# Reading the interface of a minibinder for a DUF2922 protein

A phenylalanine sits in a loop of this target, flanked by an isoleucine and an arginine, beside a surface formed by a helix and short strands. The target is a DUF2922 domain-containing protein from Bacillota, possibly one domain of it, and its designed partner was a 93-residue minibinder. All structures and outcomes here were computed, and none was measured in an experiment.

Target sequence: MAEKRLEMIFKNQLGTTTKITVDDVRDNITGADVQAAMELVINKNIFRTNSGELVEIESARIVATDVTEIIA

Starting binder: DDEVFFDIDFDDDEFEENDDDDEFRALKRGLRRKFKEAERAIERAFRRGKGAKVKVRVKVKGMEFEIEATSKKMVRKFFAAILLLLQIFFSPQ

Computed backbone of the complex, before any changes:
């Protein structure tokens, strides 16, 4: 089906935002799942970032891509 | 201040599978191998001196994880957290 990319937006220690993108997330992922994941990220500080630690959830979105070839 | 650095890297773009396991299961198996590699690096560092640091970098599905670990406990917690995220994002369940 459509490929889903999760975009998680965090506030970092510099007062700006950091976007972490997850490719090909499962089709049935929920807001609760994403919330739990983002809280884990903040609590464990396991992501590589150029802007300091991630400190706060700002937002998240799913980007779904659906490609139909018109000329193949 | 006598520290030895080791770099341990996992990148799912360079990881090839030779069997019929689904991608999620194969990914977990690859990460488990790197977990053991990081633990062995910690052990080697301690045998050679005090204050060893092992930098572990994991790239999977566009995510980039990183820790500088000075103990097996830190390595274990790092990989456990990554596996929990993968479960949330990619488990069929």
């Amino acid at each position: 089906m459509a490929e889903k990319r999760l975009e998680m937006i965090f506030k970092n220690q510099l007062g700006t935002t950091t976007k972490i993108t997850v490719d090909d997330v499962r089709d049935n992922i929920t807001g609760a799942d994403v919330q739990a994941a983002m809280e884990l990220v903040i609590n464990k500080n396991i992501f590589r970032t150029n802007s300091g630690e991630l400190v706060e959830i700002e937002s998240a979105r799913i980007v779904a891509t659906d490609v139909t070839e018109i000329i193949a | 201040d006598d520290e030895v650095f080791f770099d341990i890297d996992f990148d799912d773009d360079e990881f090839e599978e030779n069997d019929d396991d689904d991608e999620f299961r194969a990914l977990k198996r690859g990460l488990r191998r790197k977990f053991k590699e990081a633990e062995r690096a910690i052990e080697r560092a301690f045998r050679r001196g005090k204050g060893a640091k092992v930098k572990v970098r994991v790239k999977v599905k566009g995510m980039e994880f990183e820790i500088e670990a000075t103990s097996k406990k830190m390595v274990r917690k790092f990989f456990a957290a990554i596996l929990l995220l993968l479960q949330i994002f990619f488990s069929p369940q």

That phenylalanine is target F47. The binder met it and the surrounding site mainly with its third strand and second helix. Each round mutated the working design, the best binder so far, and was compared with it. Mutations always belong to the binder, and target residues are marked as such.

## The second helix and neighbouring strands

Round 1 tried K61E+L85W+I88D. K61 had formed a backbone hydrogen bond with target D23 and a salt bridge with target D24. L85 had rested on target A37, L40, V41 and F47, and I88 on target D33 and A37. The calculation strongly disfavored the variant and found no reliable placement. Both new carboxylates may have been repelled by nearby target aspartates.

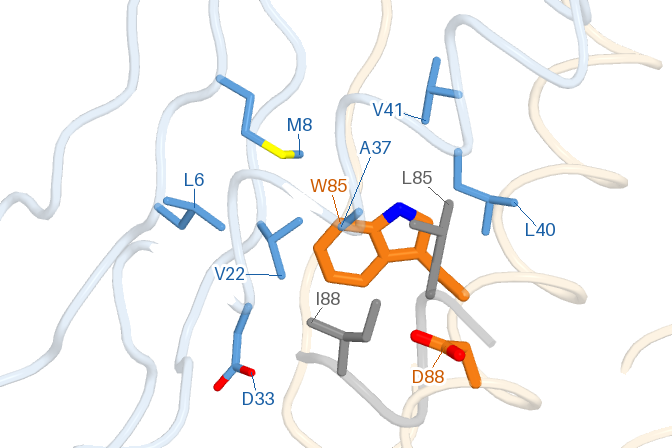
L85W and I88D near target D33, A37, L40 and V41, with old side chains gray, new ones orange and target residues blue. Throughout, dashed lines are the polar contacts of just the one model drawn; the text follows the consensus of the predictions, so the two can differ.

Round 2 made M63W+L85Q+F89R. M63 had touched target V22 and F47, near L85, while F89 had nestled among target L6, M8, V22, V25, I29 and A37. Predicted binding was far weaker, with no trustworthy arrangement. Burying an amide and a charge against nonpolar residues was probably costly.

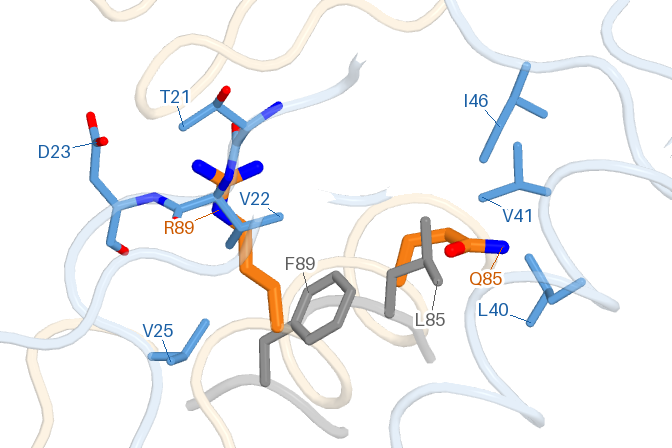
F89R and L85Q, laid onto the earlier pose, near target V22, V25, L40 and V41.

In round 3 came R57E+M63Y+A81V. R57 had been close to the like charge of target R48, M63 against target V22 and F47, and A81 against target K44 and I46. The modelled interface deteriorated badly, leaving no dependable pose. Tyrosine may have fitted poorly at 63, although its effect could not be separated from the others.

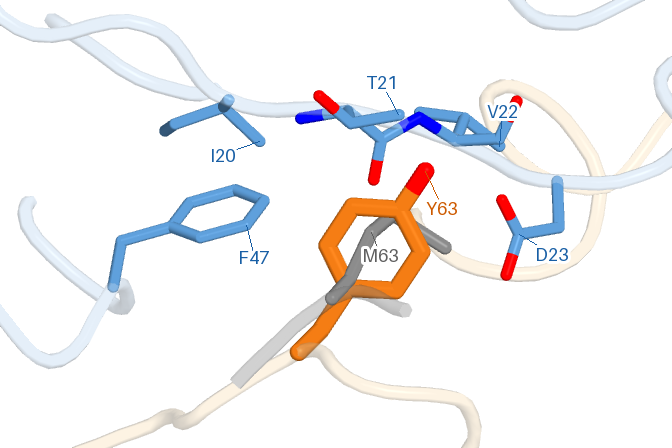
M63Y, laid onto the earlier pose, near target I20, V22 and F47.

Round 4, R57D+L85R, changed the arginine near target R48 and the leucine on the target helix. The pair was predicted to destabilize the complex greatly, and its geometry was uncertain. Any relief of repulsion at 57 was probably outweighed by a charge in the hydrophobic site at 85.

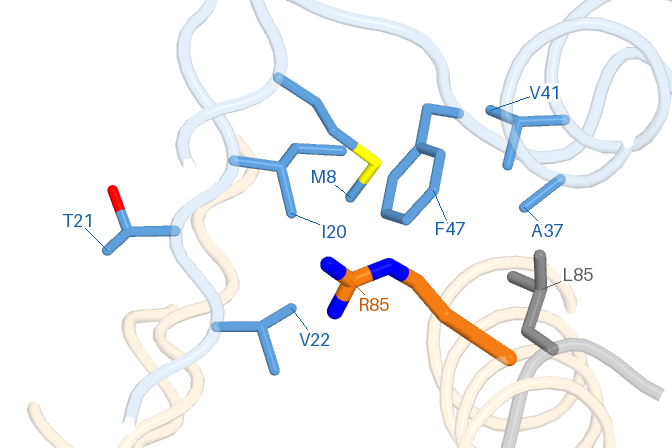
L85R near target M8, V22, A37, V41 and F47.

## The strand edge and the target helix

Round 5 combined E66K+F90Q. E66 had formed a backbone hydrogen bond with target I46 and a salt bridge with target R48, and F90 had covered target V22, D24 and V25. Predicted binding was about the same, but the binder adopted a different pose. K66 now bonded to the backbone of target T21 and formed a salt bridge with target D23, while Q90 had no steady partner. New contacts apparently offset the lost ones. The starting binder remained the working design.

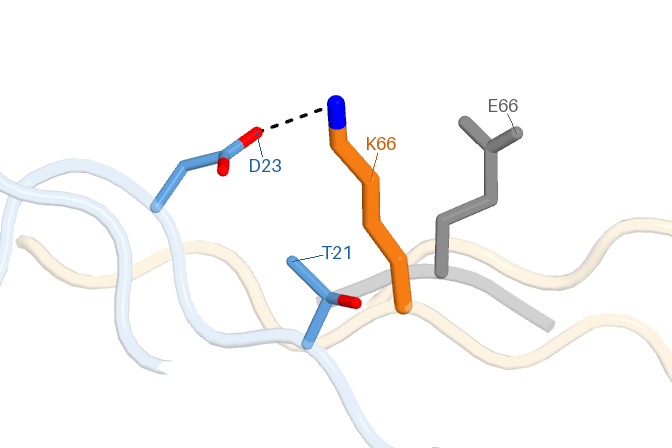
E66K with target T21 and D23, the old binder laid onto the new pose.

Round 6 tested E66R+A81V, replacing the partner of target R48 and the alanine beside target K44 and I46. The calculation had no clear preference, and neither mutation was kept. R66 only grazed target I46 and R48, while V81 also reached target L40. Extra packing may have balanced the lost salt bridge.

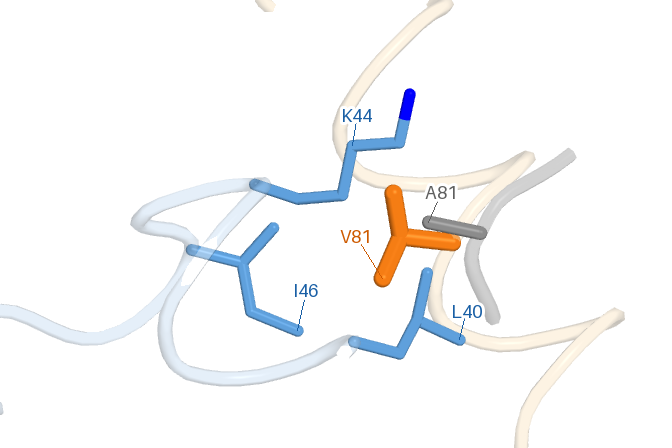
A81V with target L40, K44 and I46.

G62K+L85W+S91E followed in round 7. G62 had brushed target T21 and D23, S91 had brushed target R26, and L85 had lain on the target helix and F47. The set was predicted to impair binding. W85 additionally reached target M8, V22 and I46 and hydrogen-bonded to the backbone of target A37, but K62 found no partner, E91 still only skimmed target R26, and K61 lost its bonds. The large ring or the loss of a flexible glycine may have disturbed the fit.

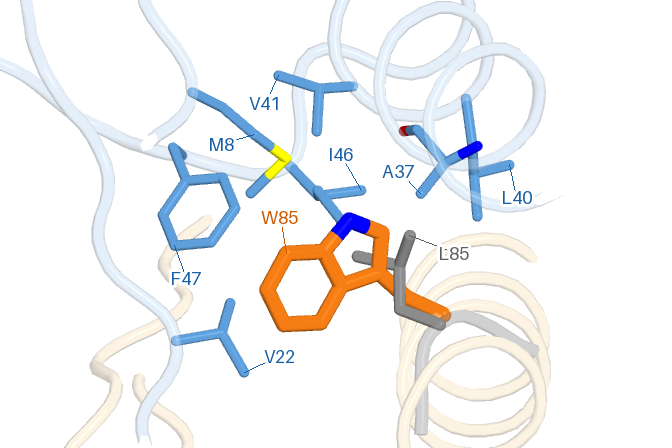
L85W among target M8, V22, A37, L40, V41, I46 and F47.

Round 8 introduced G49D+M74H+L84T. Of the old residues, only L84 had a steady contact, with target L40. Predicted binding was stronger, and the variant became the working design. T84 still touched target L40, while D49 and H74 had no steady partners. L85 gained target I46, but K61 lost its bonds and F89 lost target I29. These contacts did not explain the gain.

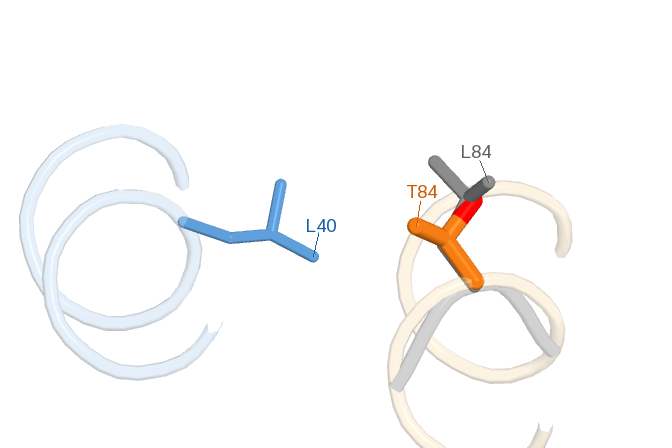
L84T beside target L40.

## The pocket by target V22 and the binder's periphery

Round 9 examined M63V+F89D+S91Q. M63 had lain on target V22 and F47, F89 in the pocket by target L6 and M8, and S91 loosely beside target R26. Predicted binding fell sharply, and no convincing complex emerged. The likeliest cause was aspartate, which could neither fill the pocket nor easily shed its water.

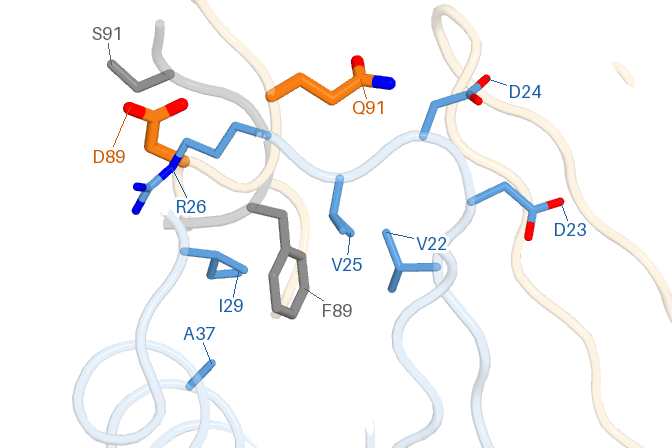
F89D and S91Q near target V22, V25, R26 and I29.

Round 10 applied F24I+I67A. Binder F24, in the first helix, had no steady target contact, and I67 had lightly touched target N45 and I46. The modelled interface deteriorated. Neither new residue held a contact, though S91 gained a backbone hydrogen bond to target R26. The smaller side chains may have loosened the binder's own packing.

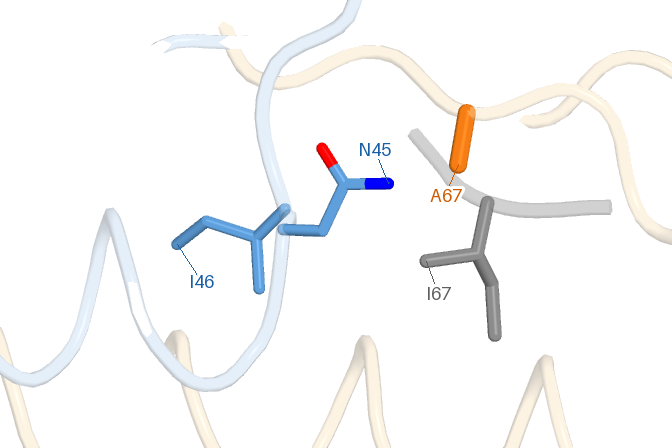
I67A near target N45 and I46.

In round 11, I88W+F89Y changed the isoleucine on target D33 and A37 and the phenylalanine in the pocket. The calculation heavily disfavored the pair and could not place the binder with confidence. Tryptophan may have crowded the target helix, or the pocket may have lacked room or a partner for a hydroxyl.

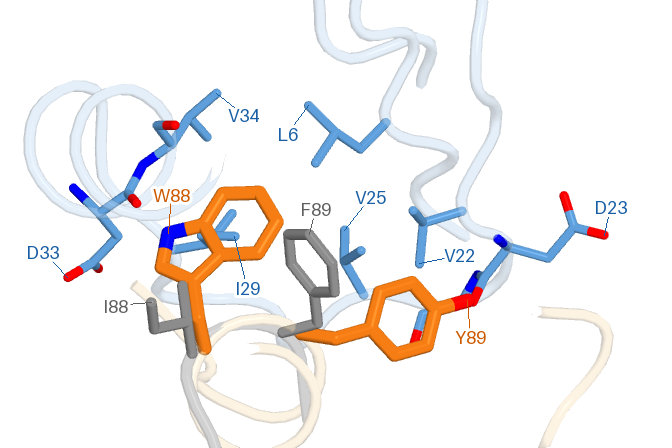
F89Y and I88W, laid onto the earlier pose, near target L6, V22, I29 and D33.

Round 12 brought R57H+A81V. R57 had been near target R48, and A81 now touched only target I46. The pair was predicted to stabilize the complex and was carried forward. H57 had no steady contact, while V81 packed on target L40, K44 and I46. G62 gained a backbone bond with target D23, F65 traded target I46 for I20, and I67 reached target F47; M63 lost that ring and E66 lost its backbone bond. Less repulsion and fuller packing plausibly helped, but A81V had brought no net gain with earlier partners, so neither mutation could take sole credit.

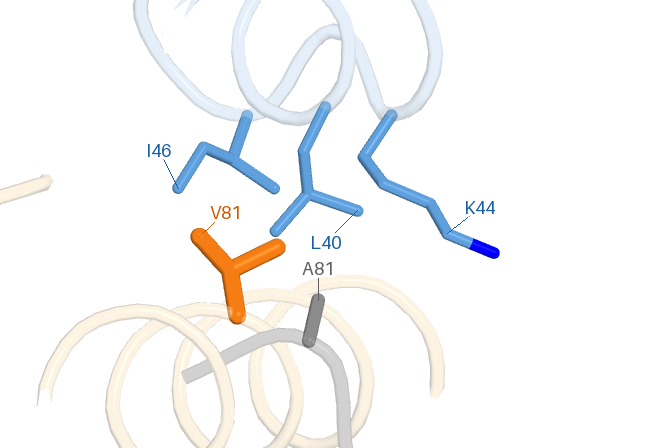
A81V against target L40, K44 and I46.

Round 13 tried F65Y+F90V. F65 had packed on target I20 and F47, and F90 on target V22, D24 and V25. Predicted binding was much weaker. Y65 kept its partners, but V90 barely reached the target, and L85 came away from target A37 and L40. Backbone bonding shifted from G62 to K61 and M63. The helix may have lost its seating, though round 5 showed that F90 was replaceable in another pose.

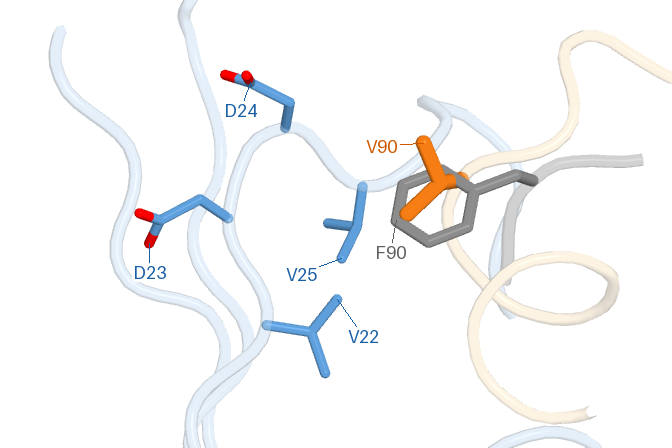
F90V near target V22, D23, D24 and V25.

## The loop around target F47

Round 14 paired F10V+K77R. F10, in the first strand, had no steady target contact, and K77 had only grazed target K44 and I46. The modelled interface improved, making this the working design. V10 stayed out of contact, while R77 hydrogen-bonded to the backbones of target K44 and N45. Arginine's broad guanidinium group likely suited carbonyls at the end of the target helix, although V10 may also have contributed.

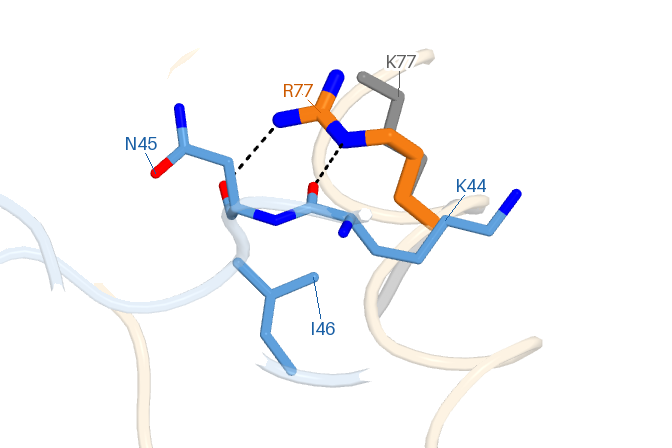
K77R with target K44, N45 and I46.

With I67T+T70D, round 15 altered the isoleucine on target F47 and a loop threonine with no steady partner. Predicted binding was essentially unchanged, and the working design stayed. T67 bonded to the backbone of target I46, D70 formed a salt bridge with target R48, and F65 and H74 gained packing. The new polar bonds may only have repaid the cost of losing water and the contact with target F47.

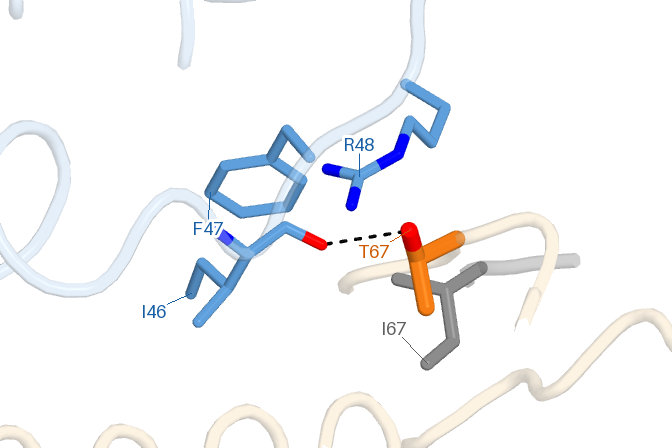
I67T near target I46, F47 and R48.

Round 16 tested I67W+F78I. I67 had packed on target F47, and F78 had skimmed target I46 and F47. The calculation disfavored the variant. Yet W67 packed on both those residues and bonded to the backbone of target I46, which I78 also touched. The contacts did not account for the loss; strain within the binder was one possibility.

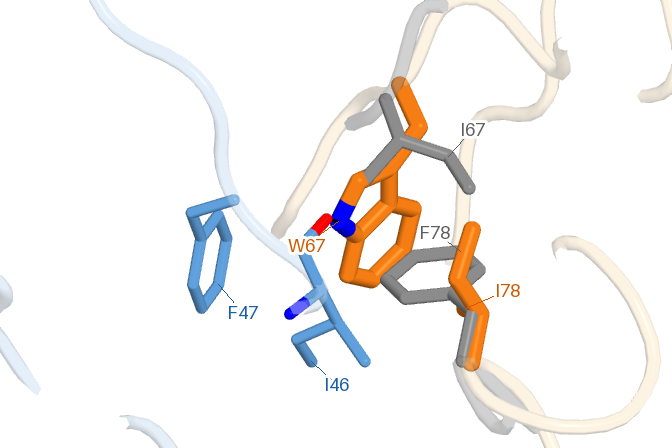
I67W and F78I with target I46 and F47.

## Along the binder's second helix

Round 17 made F78W+I88Y+F89W, enlarging the residues near target I46, on target D33 and A37, and in the pocket. This was predicted to impair binding severely, with no settled pose. The larger rings probably exceeded the available space.

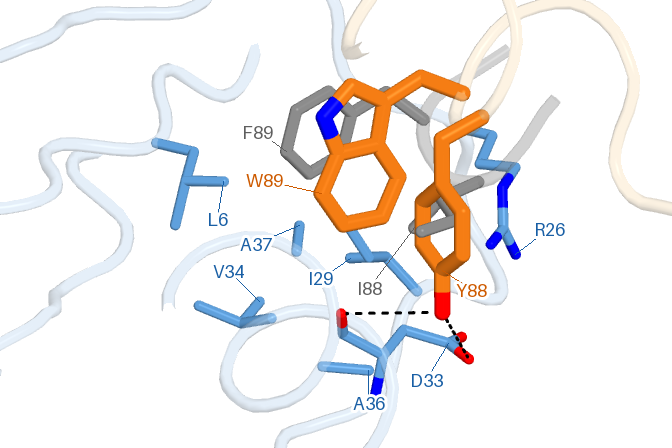
F89W and I88Y near target L6, I29, D33 and A37.

Round 18 applied L85H+I88K+F89A. L85 had touched target A37 and L40, I88 target D33 and A37, and F89 the pocket. Predicted binding dropped steeply, and no credible arrangement was found. Emptying the pocket while making its neighbours polar likely removed much of the hydrophobic contact.

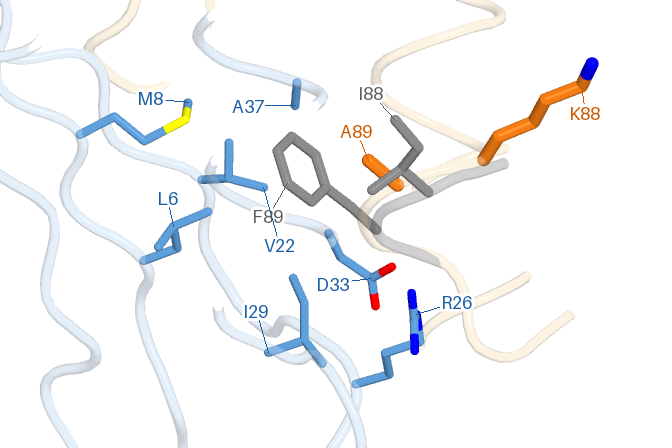
F89A and I88K near target L6, M8, V22, D33 and A37.

## What this target wants from a binder

The best design came from round 14 and carried F10V+G49D+R57H+M74H+K77R+V81's A81V+L84T. Its modelled interface was confident, and its predicted binding was far stronger than at the start.

Final binder: DDEVFFDIDVDDDEFEENDDDDEFRALKRGLRRKFKEAERAIERAFRRDKGAKVKVHVKVKGMEFEIEATSKKHVRRFFAVILTLLQIFFSPQ

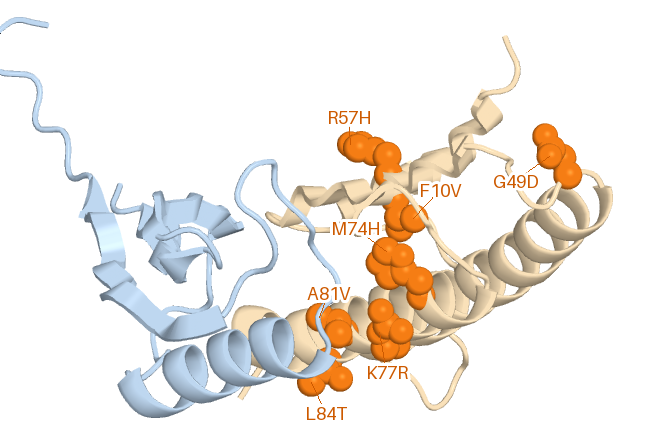
The final complex, with the target pale blue, the binder pale orange and side chains that differ from the start as orange spheres.

The predictions favor a hydrophobic helix face: F89 in the pocket of target L6, M8, V22, V25, I29 and A37, with L85 and I88 on the target helix and F90 over target V22 to V25. The backbones of binder residues 88 and 89 also hydrogen-bond to target R26. Compact V81 and T84 suit target L40. On the strand, nonpolar M63 covers target V22, F65 and I67 meet target F47, and G62 pairs with the backbone of target D23.

At the rim, the models favor hydrogen-bonding side chains, with R77 reaching the backbones of target K44 and N45, and H74 that of target I46. They disfavored every variant that changed 85, 88 or 89, whether to a polar, smaller or bulkier residue, and every variant that changed 63. Those mutations always came with others, so individual blame remains an inference. The predictions argue for keeping charge and extra bulk out of this core, and for not assuming that an added contact or salt bridge will strengthen binding.